Q: The surface in question lies on a PH domain-containing protein from Paramecium, where a nanobody covers several strands and the helices and loops beside them.

The target sequence is: MDTHKYVKAGEVFVKHHKFGVEKIRLVYIIDDILYWTKPEDFNKQKPKGKIKLEDILQIENGLKKAKKIKDLERASNCFSIITKERTLELEASNIQIKNLWTNIINNILKKYSTPQQ

The starting nanobody is: QVQLVESGGALVQPGGSLRLSCAASGFTVRKAFMRWYRQAPGKEREWVAAISPKGDSTTYEDSVKGRFTISRDDARNTVYLQMNSLKPEDTAVYYCAALPLSELKKNLRRGLYEHWGQGTQVTVSS

Modelled complex:
């Protein structure tokens, strides 16, 4: 219940790009759309991008395209959201936040793997 | 100049209650991601509770859900952890941590870096 409202308010992640580029993003979920925006845009007025949760093919541990992270703790906090059009690579501030978000997203994805009711 | 000072840790009996405080300076708690962590003897530090900036949502680790409440007083720039129905397994040093939004606007040099307080000891003993 309150976790649903938590992801709507959002959480900060490092968004990893190709060639080792790292950006901090506020990531939030509203109406089964995952958005990311600048961390100073906490009023969510100008999101930089979005992914429909129904378009997610899978969520995998670790970074798939970005530069490997030497710090093992940071590396364990990483996950990748894979769609046909893009892969969003995120790093949480700790393993509990990573697991919380991946679990919430996977639970939402379950409704897209069943026939519409 | 970010500082976090926890207080309120004590020795209590099982079933008892405590309220921890985290007084913050150098930033506004309303404009930060605020969290509580704990570390029991011989164990790794674990996340306990979090409150979003604005205060419009909270979340909790499963073992404390329904017993602990994170809250804050923006006027006093302080975050609280109300702990009810305490159990011996809640015995730990409790830490307040912060990610101020103002620091997140600056270029990041190396991932996310939380600021931590020194901790306050909670002991739940029969």
């Amino acid at each position: 219940m309150d976790t649903h409202k938590y992801v709507k308010a959002g959480e900060v992640f490092v968004k990893h790009h190709k060639f080792g580029v790292e950006k901090i993003r506020l990531v939030y979920i509203i109406d089964d759309i995952l958005y990311w925006t600048k961390p100073e845009d906490f009023n969510k007025q100008k999101p930089k991008g979005k992914i429909k949760l129904e378009d997610i093919l899978q969520i995998e541990n670790g970074l798939k395209k970005a530069k490997k992270i030497k710090d093992l703790e940071r590396a364990s906090n990483c996950f990748s959201i894979i769609t046909k059009e893009r892969t969003l690579e995120l790093e949480a501030s700790n393993i509990q936040i990573k697991n919380l978000w991946t679990n919430i997203i996977n639970n939402i994805l379950k409704k897209y793997s069943t026939p519409q009711q | 100049q970010v500082q976090l000072v926890e207080s309120g840790g004590a020795l209590v009996q099982p079933g008892g209650s405590l309220r921890l405080s985290c007084a913050a300076s150098g930033f506004t708690v309303r404009k930060a991601f605020m969290r509580w962590y704990r570390q029991a003897p011989g164990k790794e530090r674990e996340w306990v509770a979090a409150i979003s900036p604005k205060g419009d949502s909270t979340t909790y680790e499963d073992s404390v859900k329904g017993r602990f409440t994170i809250s804050r007083d923006d006027a006093r720039n302080t975050v609280y952890l109300q702990m009810n129905s305490l159990k011996p397994e809640d015995t730990a040093v409790y830490y307040c941590a912060a990610l101020p939004l103002s620091e997140l606007k600056k270029n990041l040099r190396r991932g996310l870096y939380e600021h931590w307080g020194q901790g306050t000891q909670v002991t739940v003993s029969s």

What does that surface offer?

A: The target's strands present nonpolar Val12, Ile24 and Leu26 alongside acidic Glu11, with Phe42 on a helix and polar Ser93 and Asn94 in a loop. All structures and binding changes here are computed predictions, not laboratory measurements. Numbering runs sequentially along each chain, without an antibody scheme, and every mutation is in the binder.

Q: Phe33 in CDR1 rests against target Glu11, Val12 and Leu26, and Leu108 in CDR3 against Ile24. Does Phe33Ser with Leu108Val favour or disfavour binding?

A: It is predicted to disfavour binding, so the starting design remains the incumbent, on which the next variant is built. No reliable pose emerges, but shrinking both side chains may sacrifice nonpolar contact.

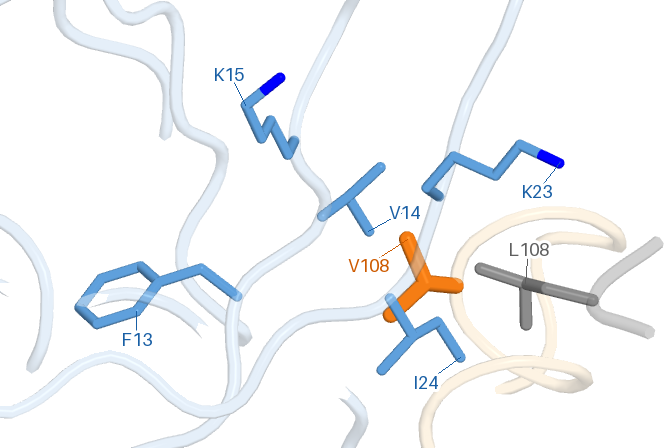
Leu108Val laid onto the earlier pose, with the old side chain gray, the new one orange, and target residues including Val14, Lys23 and Ile24 blue. Only one of the repeated predictions is pictured each time, with dashes for its possible hydrogen bonds; only those that persist from model to model count as bonds in the text.

Q: In CDR3, Leu99 grazes target Val12, while Leu104 covers Val12, Ile24 and Pro39. Is binding diminished by Leu99Ser with Leu104Phe?

A: Yes, predicted binding is diminished. The geometry is uncertain, though serine removes nonpolar surface and a rigid ring may fit poorly in leucine's place.

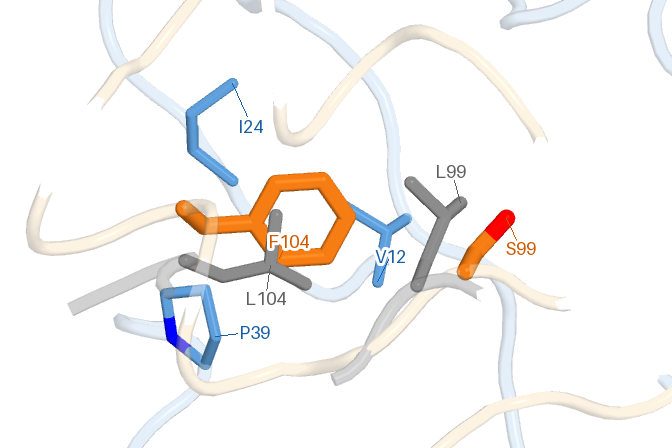
Leu104Phe and Leu99Ser with target Val12, Ile24 and Pro39.

Q: Phe33 and Leu104 both touch target Val12. With Phe33Tyr and Leu104Ala, would the complex be more or less stable?

A: Less stable, in the prediction. Neither new residue can be placed confidently; burying a hydroxyl or losing leucine's reach could be responsible.

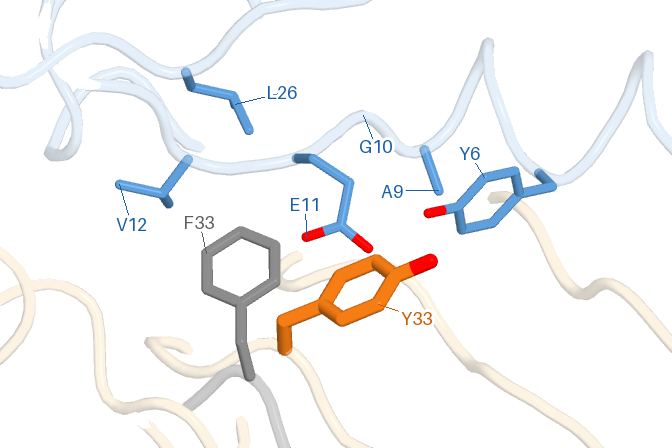
Phe33Tyr with target residues including Glu11, Val12 and Leu26.

Q: In CDR3, Leu101 leans on target Phe42 and Lys105 brushes Glu40. Does Leu101Gly with Lys105Leu make a stronger binder?

A: No, it is modelled as weaker. The pose is unresolved, but glycine may loosen the loop, and leucine gives up a positive charge near an acid.

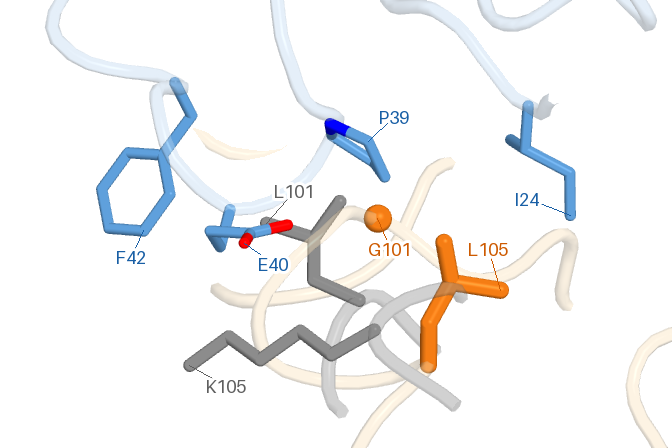
Lys105Leu and Leu101Gly laid onto the earlier pose, with target Ile24, Pro39, Glu40 and Phe42.

Q: Ser57 in CDR2 skims target Lys5, Tyr6 and Ala9. Could Ser57Leu, with Phe33Val at the contact over the strands, cost some grip?

A: Yes, the predicted grip loosens. There is no dependable pose, but valine may cover less than the ring, and leucine may crowd the helix.

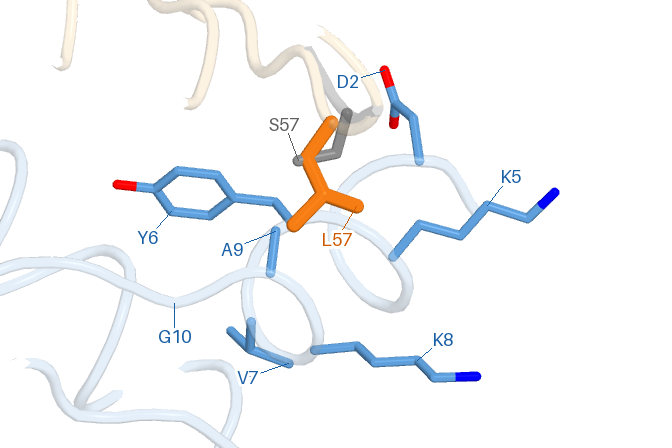
Ser57Leu laid onto the earlier pose, near target Lys5, Tyr6 and Ala9.

Q: Arg35 in CDR1 forms a salt bridge with target Glu11 and a hydrogen bond to Ser93; Thr59 in CDR2 meets target Tyr6. Does Arg35Phe with Thr59Met favour binding?

A: The prediction disfavours it. The new contacts are uncertain, but phenylalanine cannot make the salt bridge, a plausible cost.

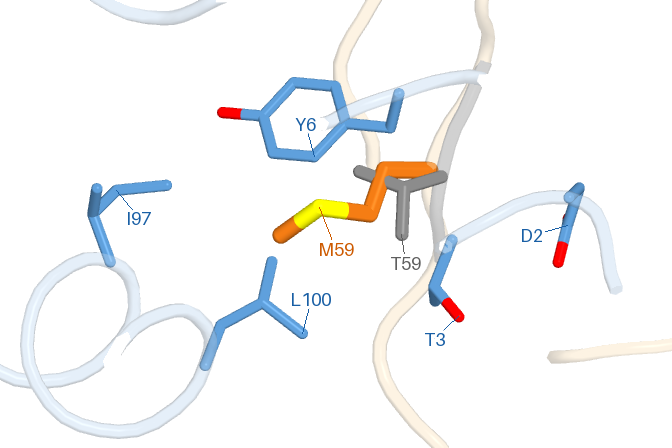
Thr59Met laid onto the earlier pose, near target Tyr6, Ile97 and Leu100.

Q: Lys105 lies at the edge of target Glu40, and Leu108 on Ile24. Does Lys105Arg with Leu108Val diminish binding?

A: No, predicted binding is about the same, and the incumbent stays. Although the pose is doubtful, preserving charge and nonpolar character may suffice. This hints that Phe33Ser is the costlier mutation in the first variant.

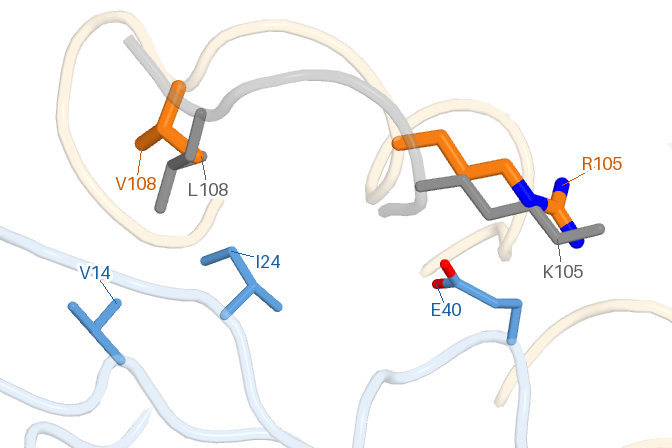
Leu108Val and Lys105Arg with target Val14, Ile24 and Glu40.

Q: Ser57 lightly touches the target's first helix, and Leu101 contacts its Phe42. Would Ser57His with Leu101Gln make the complex more or less stable?

A: Less stable, as modelled. Without a trustworthy pose, crowding by histidine and weaker nonpolar contact from glutamine are only possibilities.

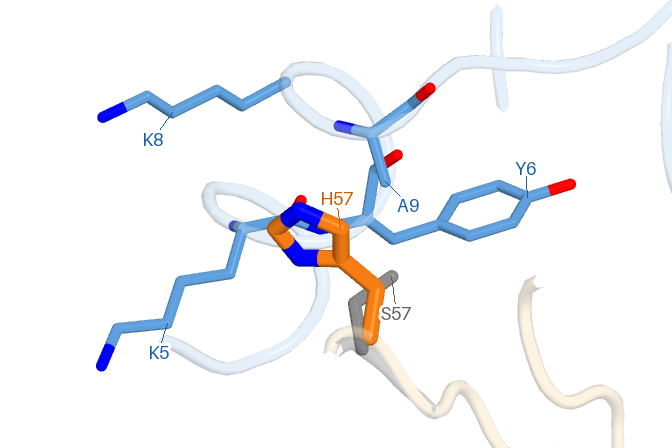
Ser57His laid onto the earlier pose, with target Lys5, Tyr6, Lys8 and Ala9.

Q: In CDR2, Lys54 lies against target Phe42 and hydrogen-bonds to Asn43, while Gly55 has no consistent partner. Is the variant with Lys54Leu and Gly55Asp a stronger binder?

A: Yes, it is predicted to be far stronger and becomes the incumbent. Leu54 contacts target Leu26 and Phe42, Asp55 meets Ala9, and framework Tyr37 gains contact with target Gln96. Leucine probably suits that nonpolar patch better than lysine, though either mutation could contribute.

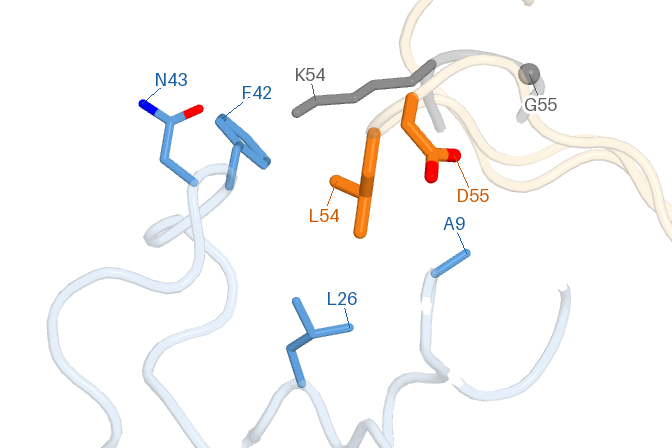
Lys54Leu and Gly55Asp with target Ala9, Leu26, Phe42 and Asn43.

Q: Asp55 now sits on target Ala9, and Leu104 on Val12 and Ile24. Could Asp55Tyr with Leu104Gln loosen the grip?

A: Yes, the computed grip loosens. Tyr55 touches target Phe42 and hydrogen-bonds to its backbone, but Gln104 trades the strands for Pro39, and Leu54 loses target Leu26. The lost nonpolar contacts seem to outweigh the gains.

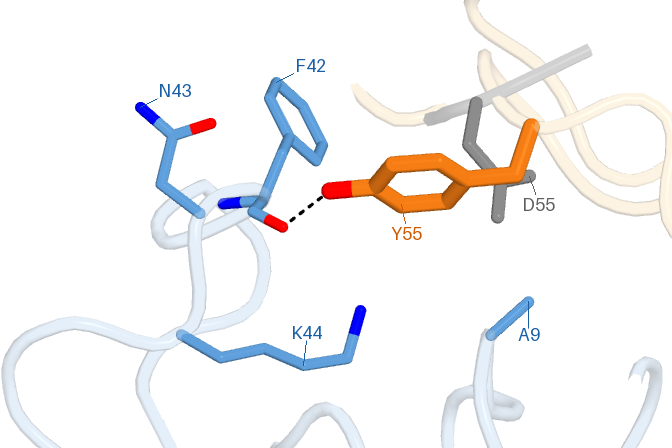
Asp55Tyr with target Ala9, Phe42, Asn43 and Lys44.

Q: Phe33 touches target Val12, and Leu112 in CDR3 spans Val12, Phe13, Val14, Ile24 and Ser93. Does Phe33Ser with Leu112His favour or disfavour binding?

A: It strongly disfavours predicted binding. No convincing pose results, but two polar replacements probably match the nonpolar strand surface poorly.

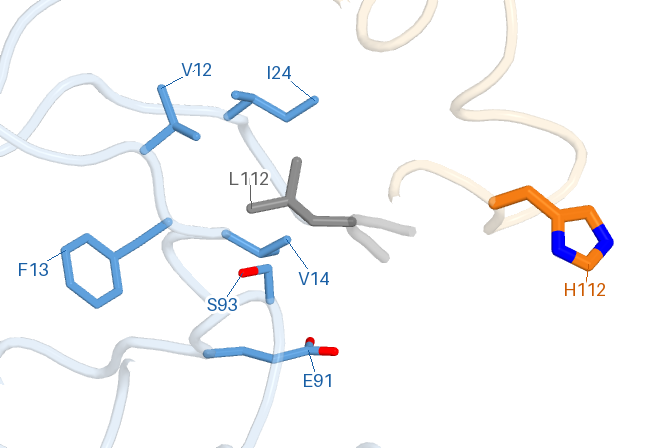
Leu112His laid onto the earlier pose, near target Val12, Phe13, Val14, Ile24 and Ser93.

Q: Ser52 and Thr58 in CDR2 make no lasting contact with the target. Is binding diminished by Ser52Asn with Thr58Arg?

A: No, predicted binding is enhanced, and both are carried forward. Asn52 meets target Ala9 and hydrogen-bonds to the Gly10 backbone. Arg58 only grazes target Lys5, and framework Trp47 loses target Leu100. Asparagine's longer reach is a likely explanation, though it is not isolated.

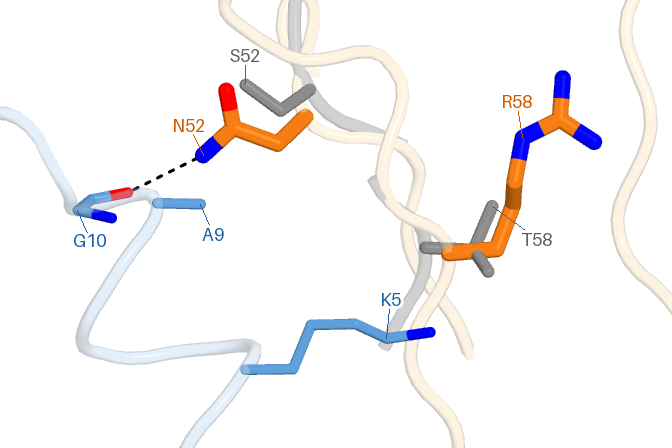
Ser52Asn and Thr58Arg with target Lys5, Ala9 and Gly10.

Q: Arg35 pairs with target Glu11 and touches Ile97, while Asp55 rests on Ala9. With Arg35Lys and Asp55Thr, would the complex be more or less stable?

A: More stable by prediction, making this the incumbent. Lys35 keeps both contacts, and Thr55 moves to target Phe42. Binder Trp47 regains Leu100, while binder Asp62 lets go of Met1. An uncharged threonine beside the aromatic ring may help, but the two effects cannot be separated.

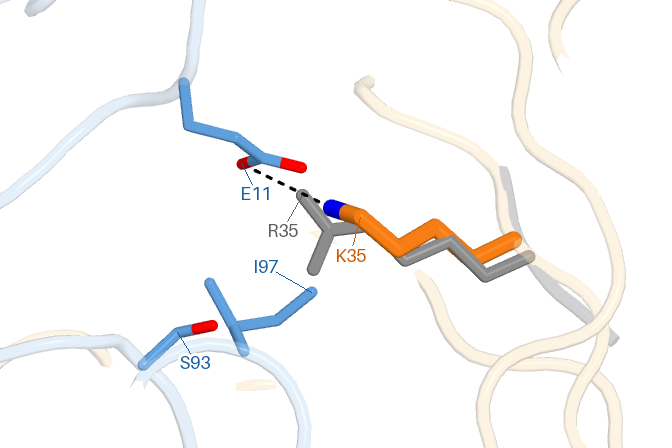
Arg35Lys with target Glu11, Ser93 and Ile97.

Q: Asn52 now hydrogen-bonds to the target backbone at Ala9 and Gly10, and Leu108 lies along target Glu22, Lys23 and Ile24. Does Asn52Ser with Leu108Lys give a stronger binder?

A: No, it is expected to be far weaker. Ser52 scarcely reaches those partners, and Lys108 finds no stable contact. Other contacts rearrange, with Leu54 losing target Leu26. Both the missing hydrogen bonds and the lost packing probably matter.

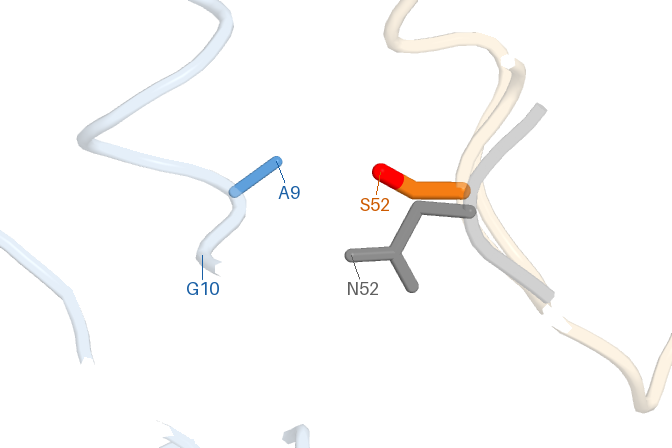
Asn52Ser with target Ala9 and Gly10.

Q: Leu99 brushes target Val12, and Glu114 in CDR3 hydrogen-bonds to target Ser93 and Asn94. Could Leu99Val with Glu114Gln cost some grip?

A: Yes, the modelled grip loosens greatly. Val99 still brushes Val12, but Gln114 loses both hydrogen bonds, and Lys35 leaves target Ile97. Binder Asp62 gains contacts at the target's N-terminus, apparently too little to compensate. The target loop may prefer a carboxylate, the stronger hydrogen-bond acceptor.

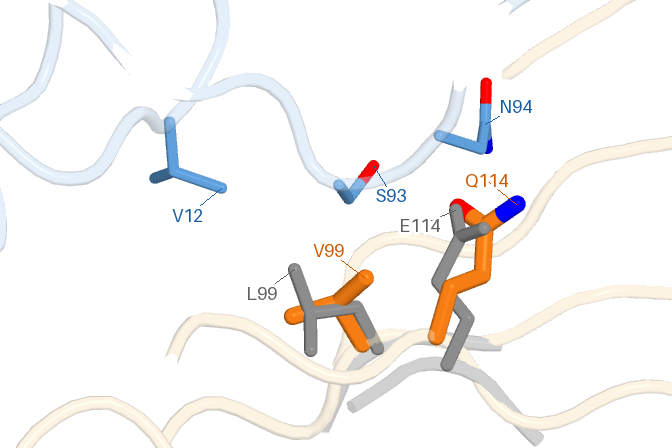
Glu114Gln and Leu99Val with target Val12, Ser93 and Asn94.

Q: Lys35 engages target Glu11 and Ile97, and Leu112 still spans the strands and Ser93. Does Lys35Arg with Leu112Ser favour binding?

A: It is predicted to disfavour binding heavily. Arg35 keeps both contacts and hydrogen-bonds to target Ser93, while binder Glu114 loses its bond there. Ser112 bonds to the Ser93 backbone but leaves the strands, although binder Tyr113 picks up Val14 and Glu91. Since earlier incumbents carry Arg35, losing leucine is the likelier main cause.

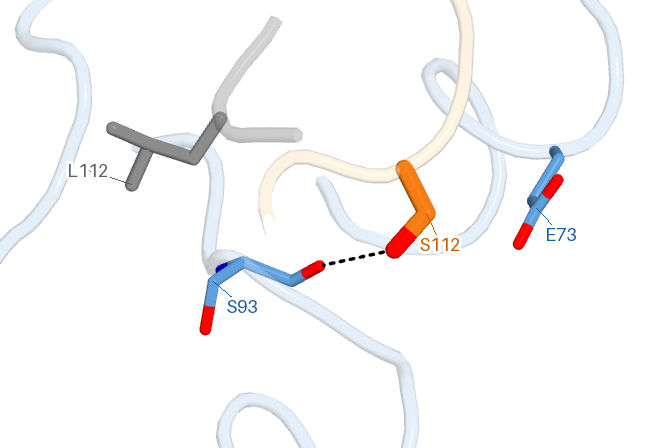
Leu112Ser with target Glu73 and Ser93, the old binder laid onto the new pose.

Q: Which design is best overall?

A: The one carrying Arg35Lys, Ser52Asn, Lys54Leu, Gly55Thr and Thr58Arg relative to the start. It is predicted to bind far better, with a confidently modelled interface.

Its sequence is: QVQLVESGGALVQPGGSLRLSCAASGFTVRKAFMKWYRQAPGKEREWVAAINPLTDSRTYEDSVKGRFTISRDDARNTVYLQMNSLKPEDTAVYYCAALPLSELKKNLRRGLYEHWGQGTQVTVSS

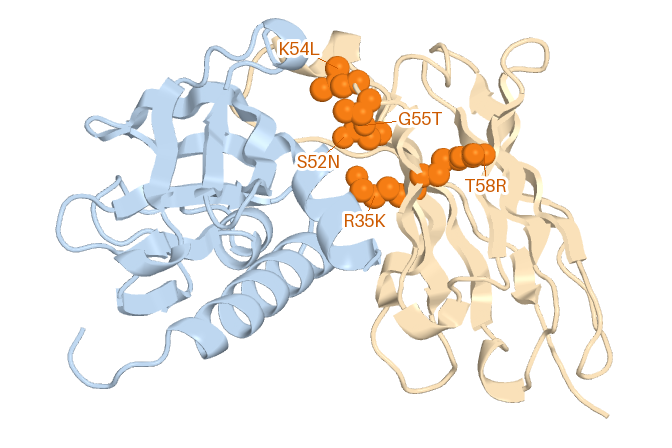
The final complex, with the target pale blue, the binder pale orange and side chains that differ from the start as orange spheres.

Q: What does this target want from a binder?

A: The predictions favour nonpolar cover around target Val12 and Ile24, supplied by Phe33, Leu104, Leu108 and Leu112, with valine apparently tolerated at 108. In CDR2, they favour Leu54 against target Leu26 and Phe42, small uncharged Thr55 beside it, and the Asn52 amide reaching the target backbone. They also favour a positive residue at binder position 35 facing Glu11, and the binder's Glu114 carboxylate facing Ser93 and Asn94.

Because the mutations come in pairs, individual preferences remain inferences. Still, the predictions argue against making the nonpolar anchors tiny or polar, or removing the charge at 35 or 114. A new hydrogen bond does not appear to repay lost packing on these strands.